# Mutating a nanobody against a BrnT family toxin

The target is a BrnT family toxin from Anaerolineae, possibly a single domain of the full protein.

Target sequence: MKKQKALKFHWEAQKAARNEDKYGVTFEVASSVFQDWHAVYFDDEEHSQNEKREMVIGRASDRRILTCFFTRTNDAVHIIAARLATHREKKEYADANNSRVIYQIK

Starting nanobody (VHH): QVQLVESGGGLVQAGGSLRLSCAASGSTSNIISMGWYRQAPGKQRDFLAVITGGGNTDYADSVKGRFTISRDNAKNTAYLQMNSLKVEDTAVYYCAARSFSNLFERYWGQGTQVTVSS

A model of the two together, with the target as the first chain:
């Protein structure tokens, strides 16, 4: 229920460990992207065969621009993977925010 | 699905205070954050403040310490308390919301004018 509740975050511990090893991004830091009011969300249609996967590009608490892949239920986000945004993804973030981010992305 | 209506704008002397309200209606149970922006003539719309459903807040540096965002979840209303107002705070103030059921886009109000006179 909840109308006014904070987002809840869940993930599989082994996936989080592999993600940190491969990409240098913890899921704790990745979850902070959902606090970025300026974040941009997309459907991840390539990987949505068995469940609806989504992605978000946003600024994390450590100031990096990240891309985070997730699924969601009514009241929780399940993080699947997270990494630094690519150059193209940083441009999508900037374009959605009218270039205010361009010189921060460098 | 979500409509936002701002109120509380008006004319105020520099140094004064004003409290803006943003009432949300429609599918409000999935609102995960509400925020405030402002736009002065000839300028881009600037972010001011956001509050999440868990009560976390963030502010633009230009208003930190003078403006306070808060939320009344029972009324589905966000507030912006603006203190120590300056002529440079003159703008149209917009409320915005993000809903968990539609993360893809934000909802916007129509804005309320705030004019600060010296």
């Amino acid at each position: 229920m909840k109308k006014q509740k904070a987002l809840k975050f869940h993930w599989e511990a082994q996936k989080a460990a592999r993600n940190e090893d491969k990409y240098g991004v913890t899921f704790e830091v990745a979850s902070s992207v959902f606090q970025d009011w300026h974040a941009v969300y997309f459907d991840d249609e390539e990987h949505s065969q068995n469940e609806k996967r989504e992605m978000v590009i946003g600024r994390a608490s450590d100031r990096r621009i990240l891309t985070c892949f997730f699924t969601r239920t009514n009241d929780a986000v399940h993080i699947i993977a997270a990494r630094l945004a690519t150059h193209r993804e940083k441009k999508e973030y900037a374009d959605a925010n009218n270039s205010r981010v361009i010189y921060q992305i460098k | 699905q979500v409509q936002l209506v701002e109120s509380g704008g008006g004319l105020v002397q520099a140094g004064g205070s004003l409290r803006l309200s943003c009432a949300a209606s429609g599918s409000t149970s999935n609102i995960i954050s509400m925020g405030w922006y402002r736009q002065a003539p000839g300028k881009q719309r600037d972010f001011l403040a956001v509050i999440t459903g868990g009560g976390n807040t963030d502010y633009a540096d230009s208003v930190k310490g003078r403006f306070t965002i808060s939320r009344d979840n029972a009324k589905n209303t966000a507030y912006l308390q603006m203190n120590s107002l300056k002529v440079e705070d003159t703008a149209v103030y917009y409320c915005a919301a993000r809903s968990f059921s539609n993360l893809f886009e934000r909802y916007w109000g129509q804005g309320t004018q705030v004019t600060v006179s010296s």

The site on the target includes a loop around W37, strand residues Y41 to D43, part of the stretch from F70 to V77, and L7 near the N-terminus. Numbering is sequential along each chain and follows no antibody scheme.

All structures and outcomes here come from computation, not from experiment. Each design is made from the current lead, the best so far, and compared with it.

## L103E

What happens when leucine 103 in the binder's CDR3 becomes glutamate?

Result: The design ranks far worse than the starting nanobody. L103 nestles against target Y41, F70 and R72, whereas the mutant cannot be placed reliably on the target. Despite the nearby arginine, a carboxylate is probably costly to bury beside these aromatic rings.

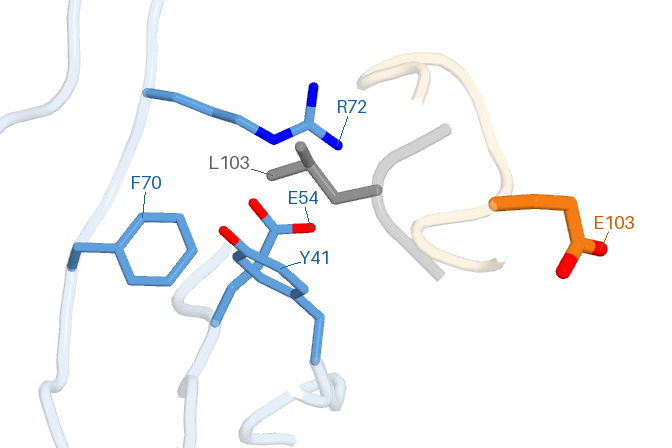
L103E laid onto the earlier design's pose near target Y41, F70 and R72, with the old side chain gray, the new one orange and target residues blue. Only one of the repeated predictions is pictured each time, with dashes for its possible hydrogen bonds; only those that persist from model to model count as bonds in the text.

## G53I

Does replacing glycine 53 in CDR2 with isoleucine matter?

Result: The ranking is essentially unchanged, and the mutation is not kept. Glycine skims target Q4, K5 and A6, while isoleucine rests against Q4. A hydrophobic side chain may gain little from this polar neighbor.

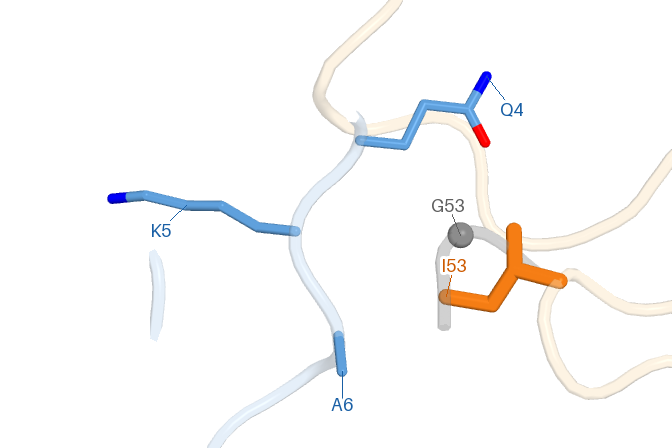
G53I beside target Q4, K5 and A6.

## F104R

How does arginine compare with phenylalanine at CDR3 position 104?

Result: The design is predicted to bind far more tightly and becomes the current lead. Phenylalanine lies against target Y41 and F42. Arginine keeps the Y41 contact and adds a salt bridge to target D43. Its long chain can lie along a ring while its charged tip reaches the acid, which likely explains the gain.

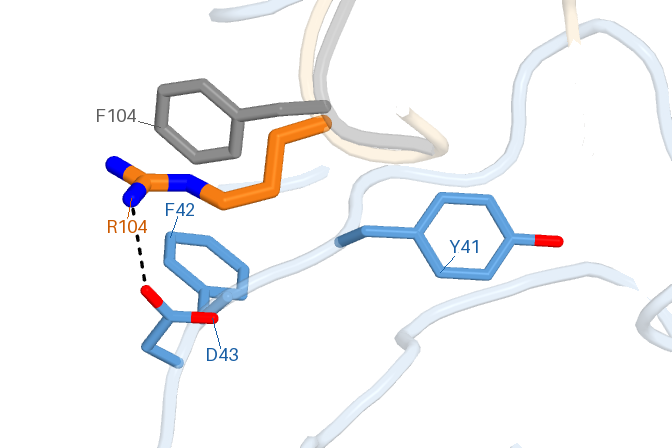
F104R with target Y41, F42 and D43.

## F100Y/L103F

What if CDR3 takes tyrosine at 100 and phenylalanine at 103?

Result: The pair ranks worse and is dropped. Y100 keeps the backbone hydrogen bond to target R72, adds hydrogen bonds to the backbone of T73 and A76, and trades contacts with D75 and V77 for K5. F103 meets the same target residues as leucine, and binder I32 gains contact with target L7. This design alone cannot show which mutation is responsible.

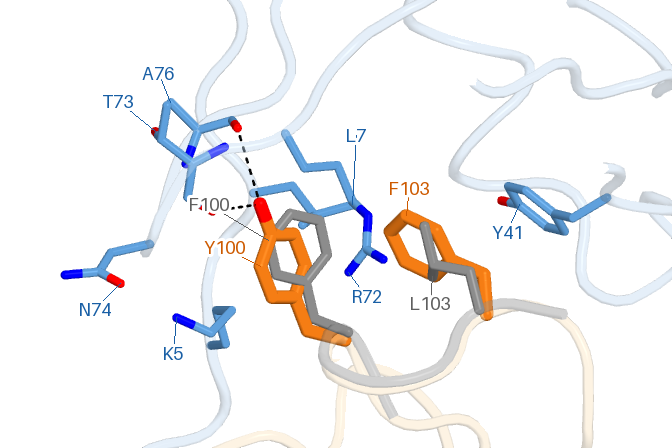
F100Y/L103F among target L7, Y41, R72, T73 and A76.

## G55I/R104F

What comes of placing isoleucine at CDR2 position 55 while returning 104 to phenylalanine?

Result: This design is predicted to bind far more weakly, so R104 stays. Neither residue at 55 makes lasting contact with the target. F104 regains target F42 but gives up the salt bridge to D43, the likely cause given the earlier effect of F104R alone.

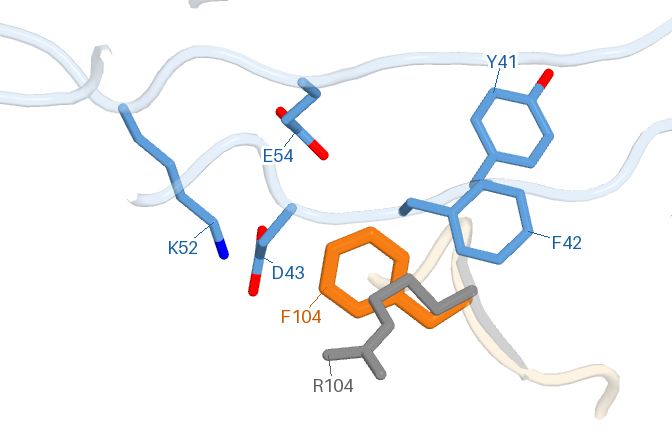
R104F near target Y41, F42 and D43.

## A97W

How does tryptophan fare in place of alanine 97 in CDR3?

Result: It ranks far worse. Both side chains only graze target W37, and binder I32 and N73 gain contacts with target L7 and K3, respectively. The contacts do not explain the loss, though the large ring might disturb the base of CDR3.

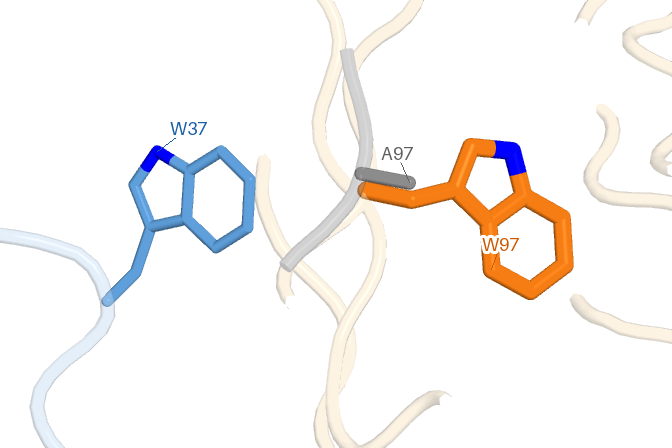
A97W next to target W37.

## G35E

What does glutamate do in place of glycine 35 in CDR1?

Result: The mutant ranks far worse than the current lead. Glycine sits just within reach of target W37, and with glutamate no dependable complex emerges. There is probably too little room or water beside the tryptophan for a charged side chain.

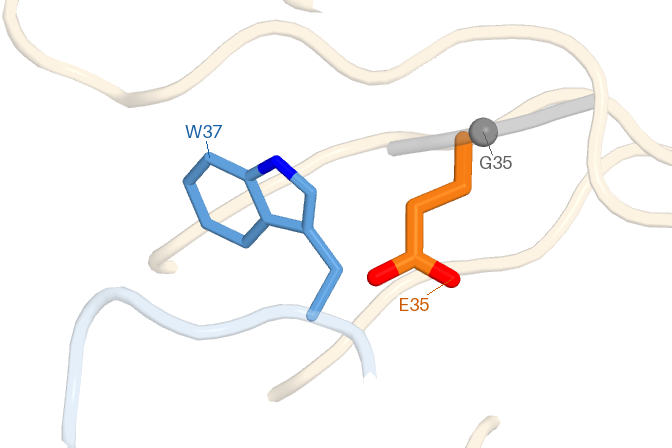
G35E and target W37.

## I32F/G53D

What about phenylalanine at CDR1 position 32 with aspartate at CDR2 position 53?

Result: Predicted binding is far weaker. Neither original residue holds a steady contact in the current lead, and the replacements add little: F32 brushes target F34, and D53 brushes Q4, K5 and A6. Binder Q44 gains a hydrogen bond to target N98, but binder R104 comes close to the similarly charged target K52. That repulsion may contribute, although neither mutation can be singled out.

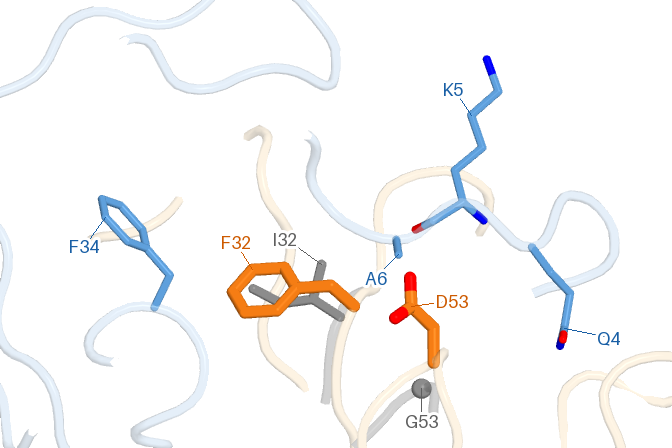
I32F/G53D with target Q4, K5, A6 and F34.

## F100Y

What does tyrosine at CDR3 position 100 do by itself?

Result: The design ranks better, and F100Y joins F104R in the current lead. The ring retains target L7, R72, N74 and V77 and exchanges D75 for K5. The backbone hydrogen bond to R72 persists, and new ones reach the backbone of T73 and A76, presumably through the hydroxyl. Elsewhere, binder I31 forms a backbone hydrogen bond with target K5, and binder D46 a salt bridge with target R100.

The hydroxyl plausibly anchors a ring that already fits. Since F100Y/L103F differs from this design only at 103, its poorer showing points to L103F.

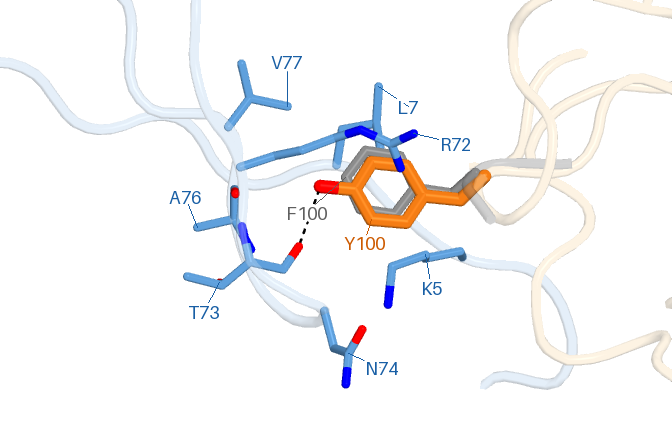
F100Y among target L7, R72, T73, A76 and V77.

## G35A/G53S

What follows when glycine 35 in CDR1 becomes alanine and glycine 53 in CDR2 becomes serine?

Result: The design is predicted to bind more tightly, and both mutations are carried forward. A35 turns a marginal contact with target W37 into direct packing, while S53 only skims target A6. A methyl group filling a small gap beside W37 is a reasonable explanation, but neither mutation is tested alone.

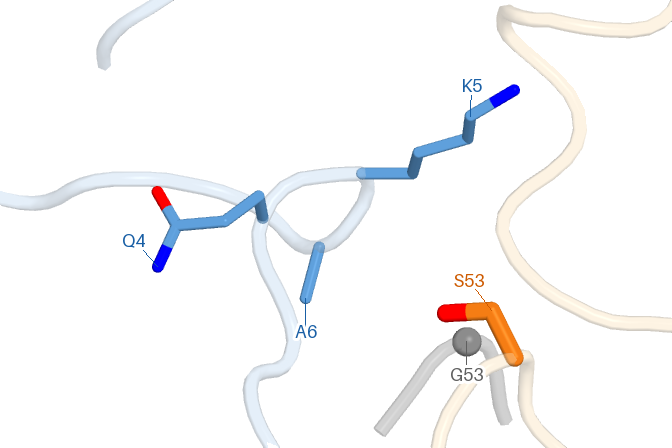
G53S beside target Q4, K5 and A6.

## Y100H

How does histidine compare with tyrosine at CDR3 position 100?

Result: It ranks worse, so tyrosine remains. Histidine keeps the backbone bond to target R72, touches K5, L7 and D75, and hydrogen-bonds to the K5 backbone. It loses the bonds to T73 and A76 and the packing against R72, N74 and V77, suggesting that the smaller ring cannot span this patch. Binder I32 also leaves target L7, while binder L103 picks up target F34.

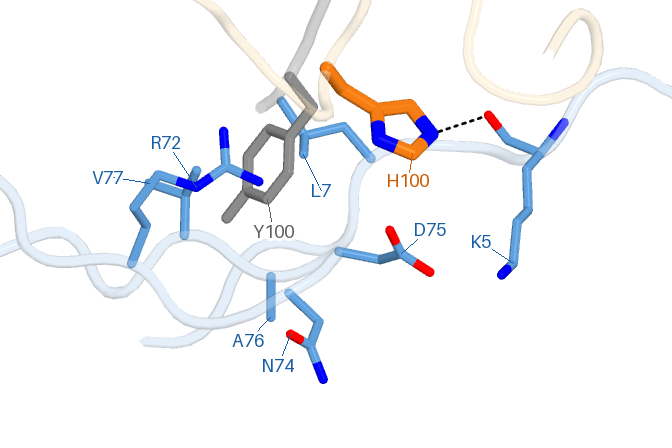
Y100H with target K5, L7, R72, D75 and A76.

## A97F/R98W

What happens with aromatic residues at both 97 and 98 in CDR3?

Result: The design ranks far worse. In the current lead, R98 hydrogen-bonds to the backbone of target W37 and A39 and lies against W37 and Y41, while A97 grazes W37. The mutant has no trustworthy placement. Lost hydrogen bonds, added bulk or both could be responsible.

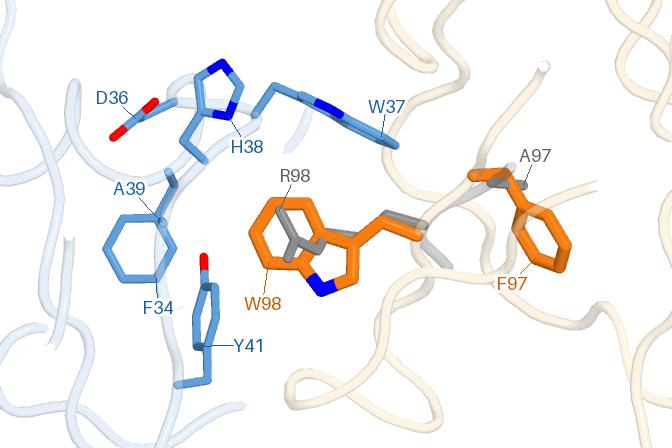
A97F/R98W near target W37, A39 and Y41.

## V50W/R106M

What is the effect of tryptophan at CDR2 position 50 with methionine at CDR3 position 106?

Result: The nanobody is predicted to bind far more weakly. Both positions still touch target W37, and binder Y100 adds target D75, but methionine cannot make arginine's hydrogen bond to the W37 backbone. That loss may matter, as may crowding by W50; the design does not separate them.

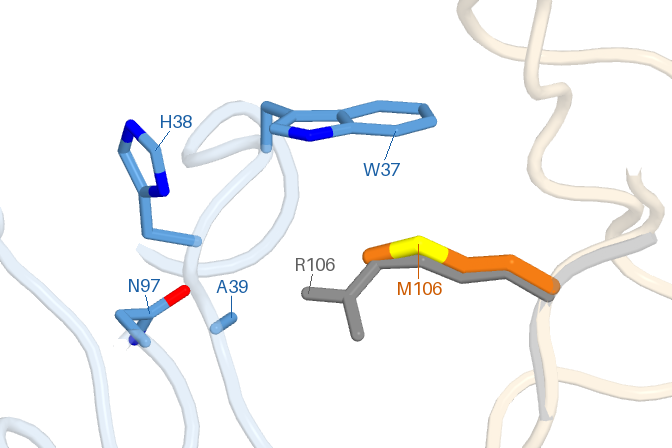
R106M with target W37, H38, A39 and N97.

## I32V

Does shortening isoleucine 32 in CDR1 to valine make a difference?

Result: The shorter version ranks worse. Isoleucine reaches target L7, whereas valine has no lasting contact, so a single carbon appears to sustain this hydrophobic pairing. Binder R104 also loses a contact with target F42 that it gains in the G35A/G53S design.

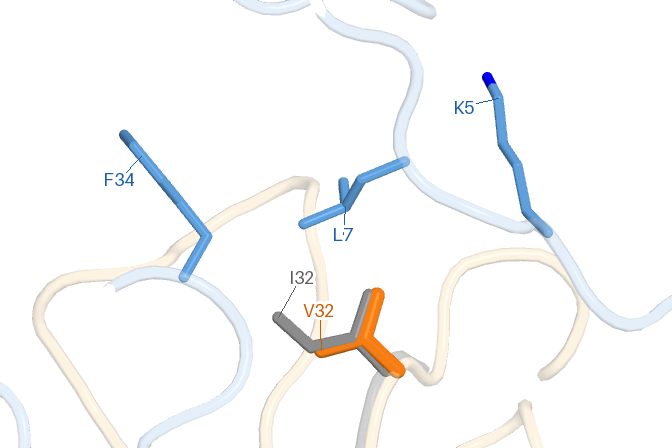
I32V near target K5, L7 and F34.

## R98V

What if arginine 98 in CDR3 becomes valine?

Result: Binding is predicted to be far weaker. Valine still touches target W37 but loses Y41 and the hydrogen bonds to the W37 and A39 backbone. New contacts from binder Y100 to target T73 and D75 do not compensate. This single mutation suggests that the site depends on arginine's reach and hydrogen-bond donors.

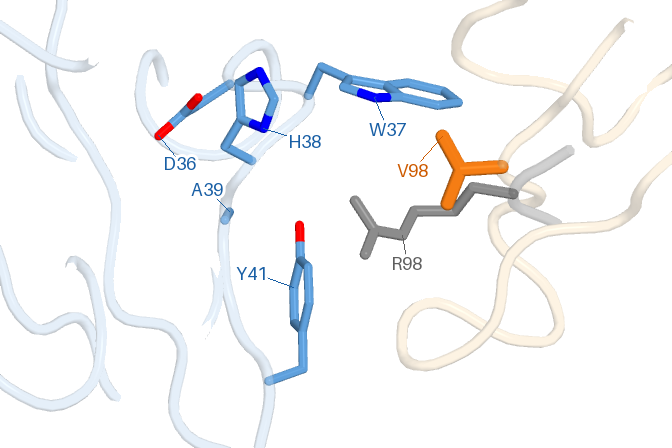
R98V beside target W37, A39 and Y41.

## A35L/L103F

How does leucine at CDR1 position 35 combine with phenylalanine at CDR3 position 103?

Result: The combination ranks far worse, and the current lead stands. A35 sits against target W37 and L103 against Y41, F70 and R72, but the mutant's position on the target is uncertain. L103F is already implicated in an earlier loss, and leucine may overfill the space at 35. Their shares are unknown.

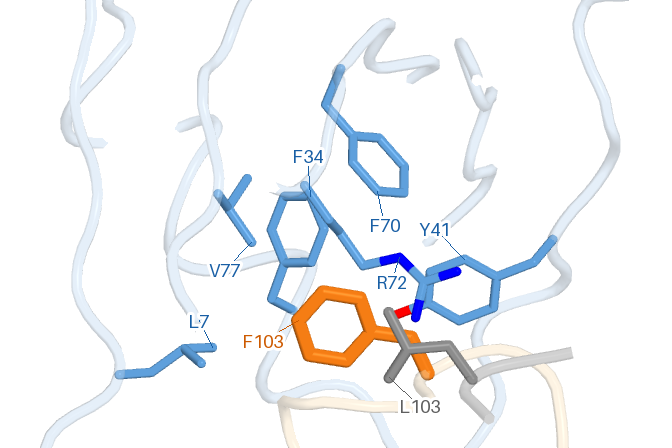
L103F among target Y41, F70 and R72.

## The final design and what the target wants

The best design is G35A/G53S/F100Y/F104R. It ranks far better than the start, and its interface is predicted with confidence.

Final sequence: QVQLVESGGGLVQAGGSLRLSCAASGSTSNIISMAWYRQAPGKQRDFLAVITSGGNTDYADSVKGRFTISRDNAKNTAYLQMNSLKVEDTAVYYCAARSYSNLRERYWGQGTQVTVSS

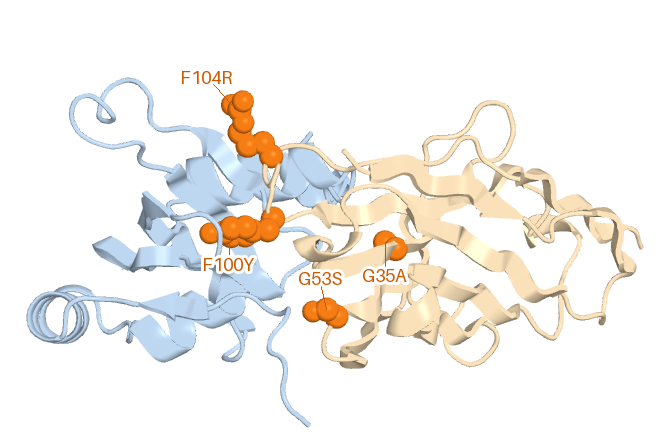
The whole final complex, with the target pale blue, the binder pale orange and the side chains that differ from the start as orange spheres.

The predictions favor a binder that surrounds target W37, using S33, A35, V50, A96 and framework residues Y37 and F47. Arginines at binder 98 and 106 add hydrogen bonds to that loop's backbone, with the clearest evidence for R98.

Around this core, they favor arginine at 104 to pair with target D43, tyrosine at 100 to reach the backbone of target T73 and A76, leucine at 103 against target Y41 and F70, and isoleucine at 32 for target L7. Binder position 53 appears peripheral.

They disfavor glutamate at 35 or 103, phenylalanine at 103, tryptophan at 97, and the smaller residues tried at 32, 98 and 100. Bulk at 35 or 50 is also suspect, although it is tested only alongside other mutations.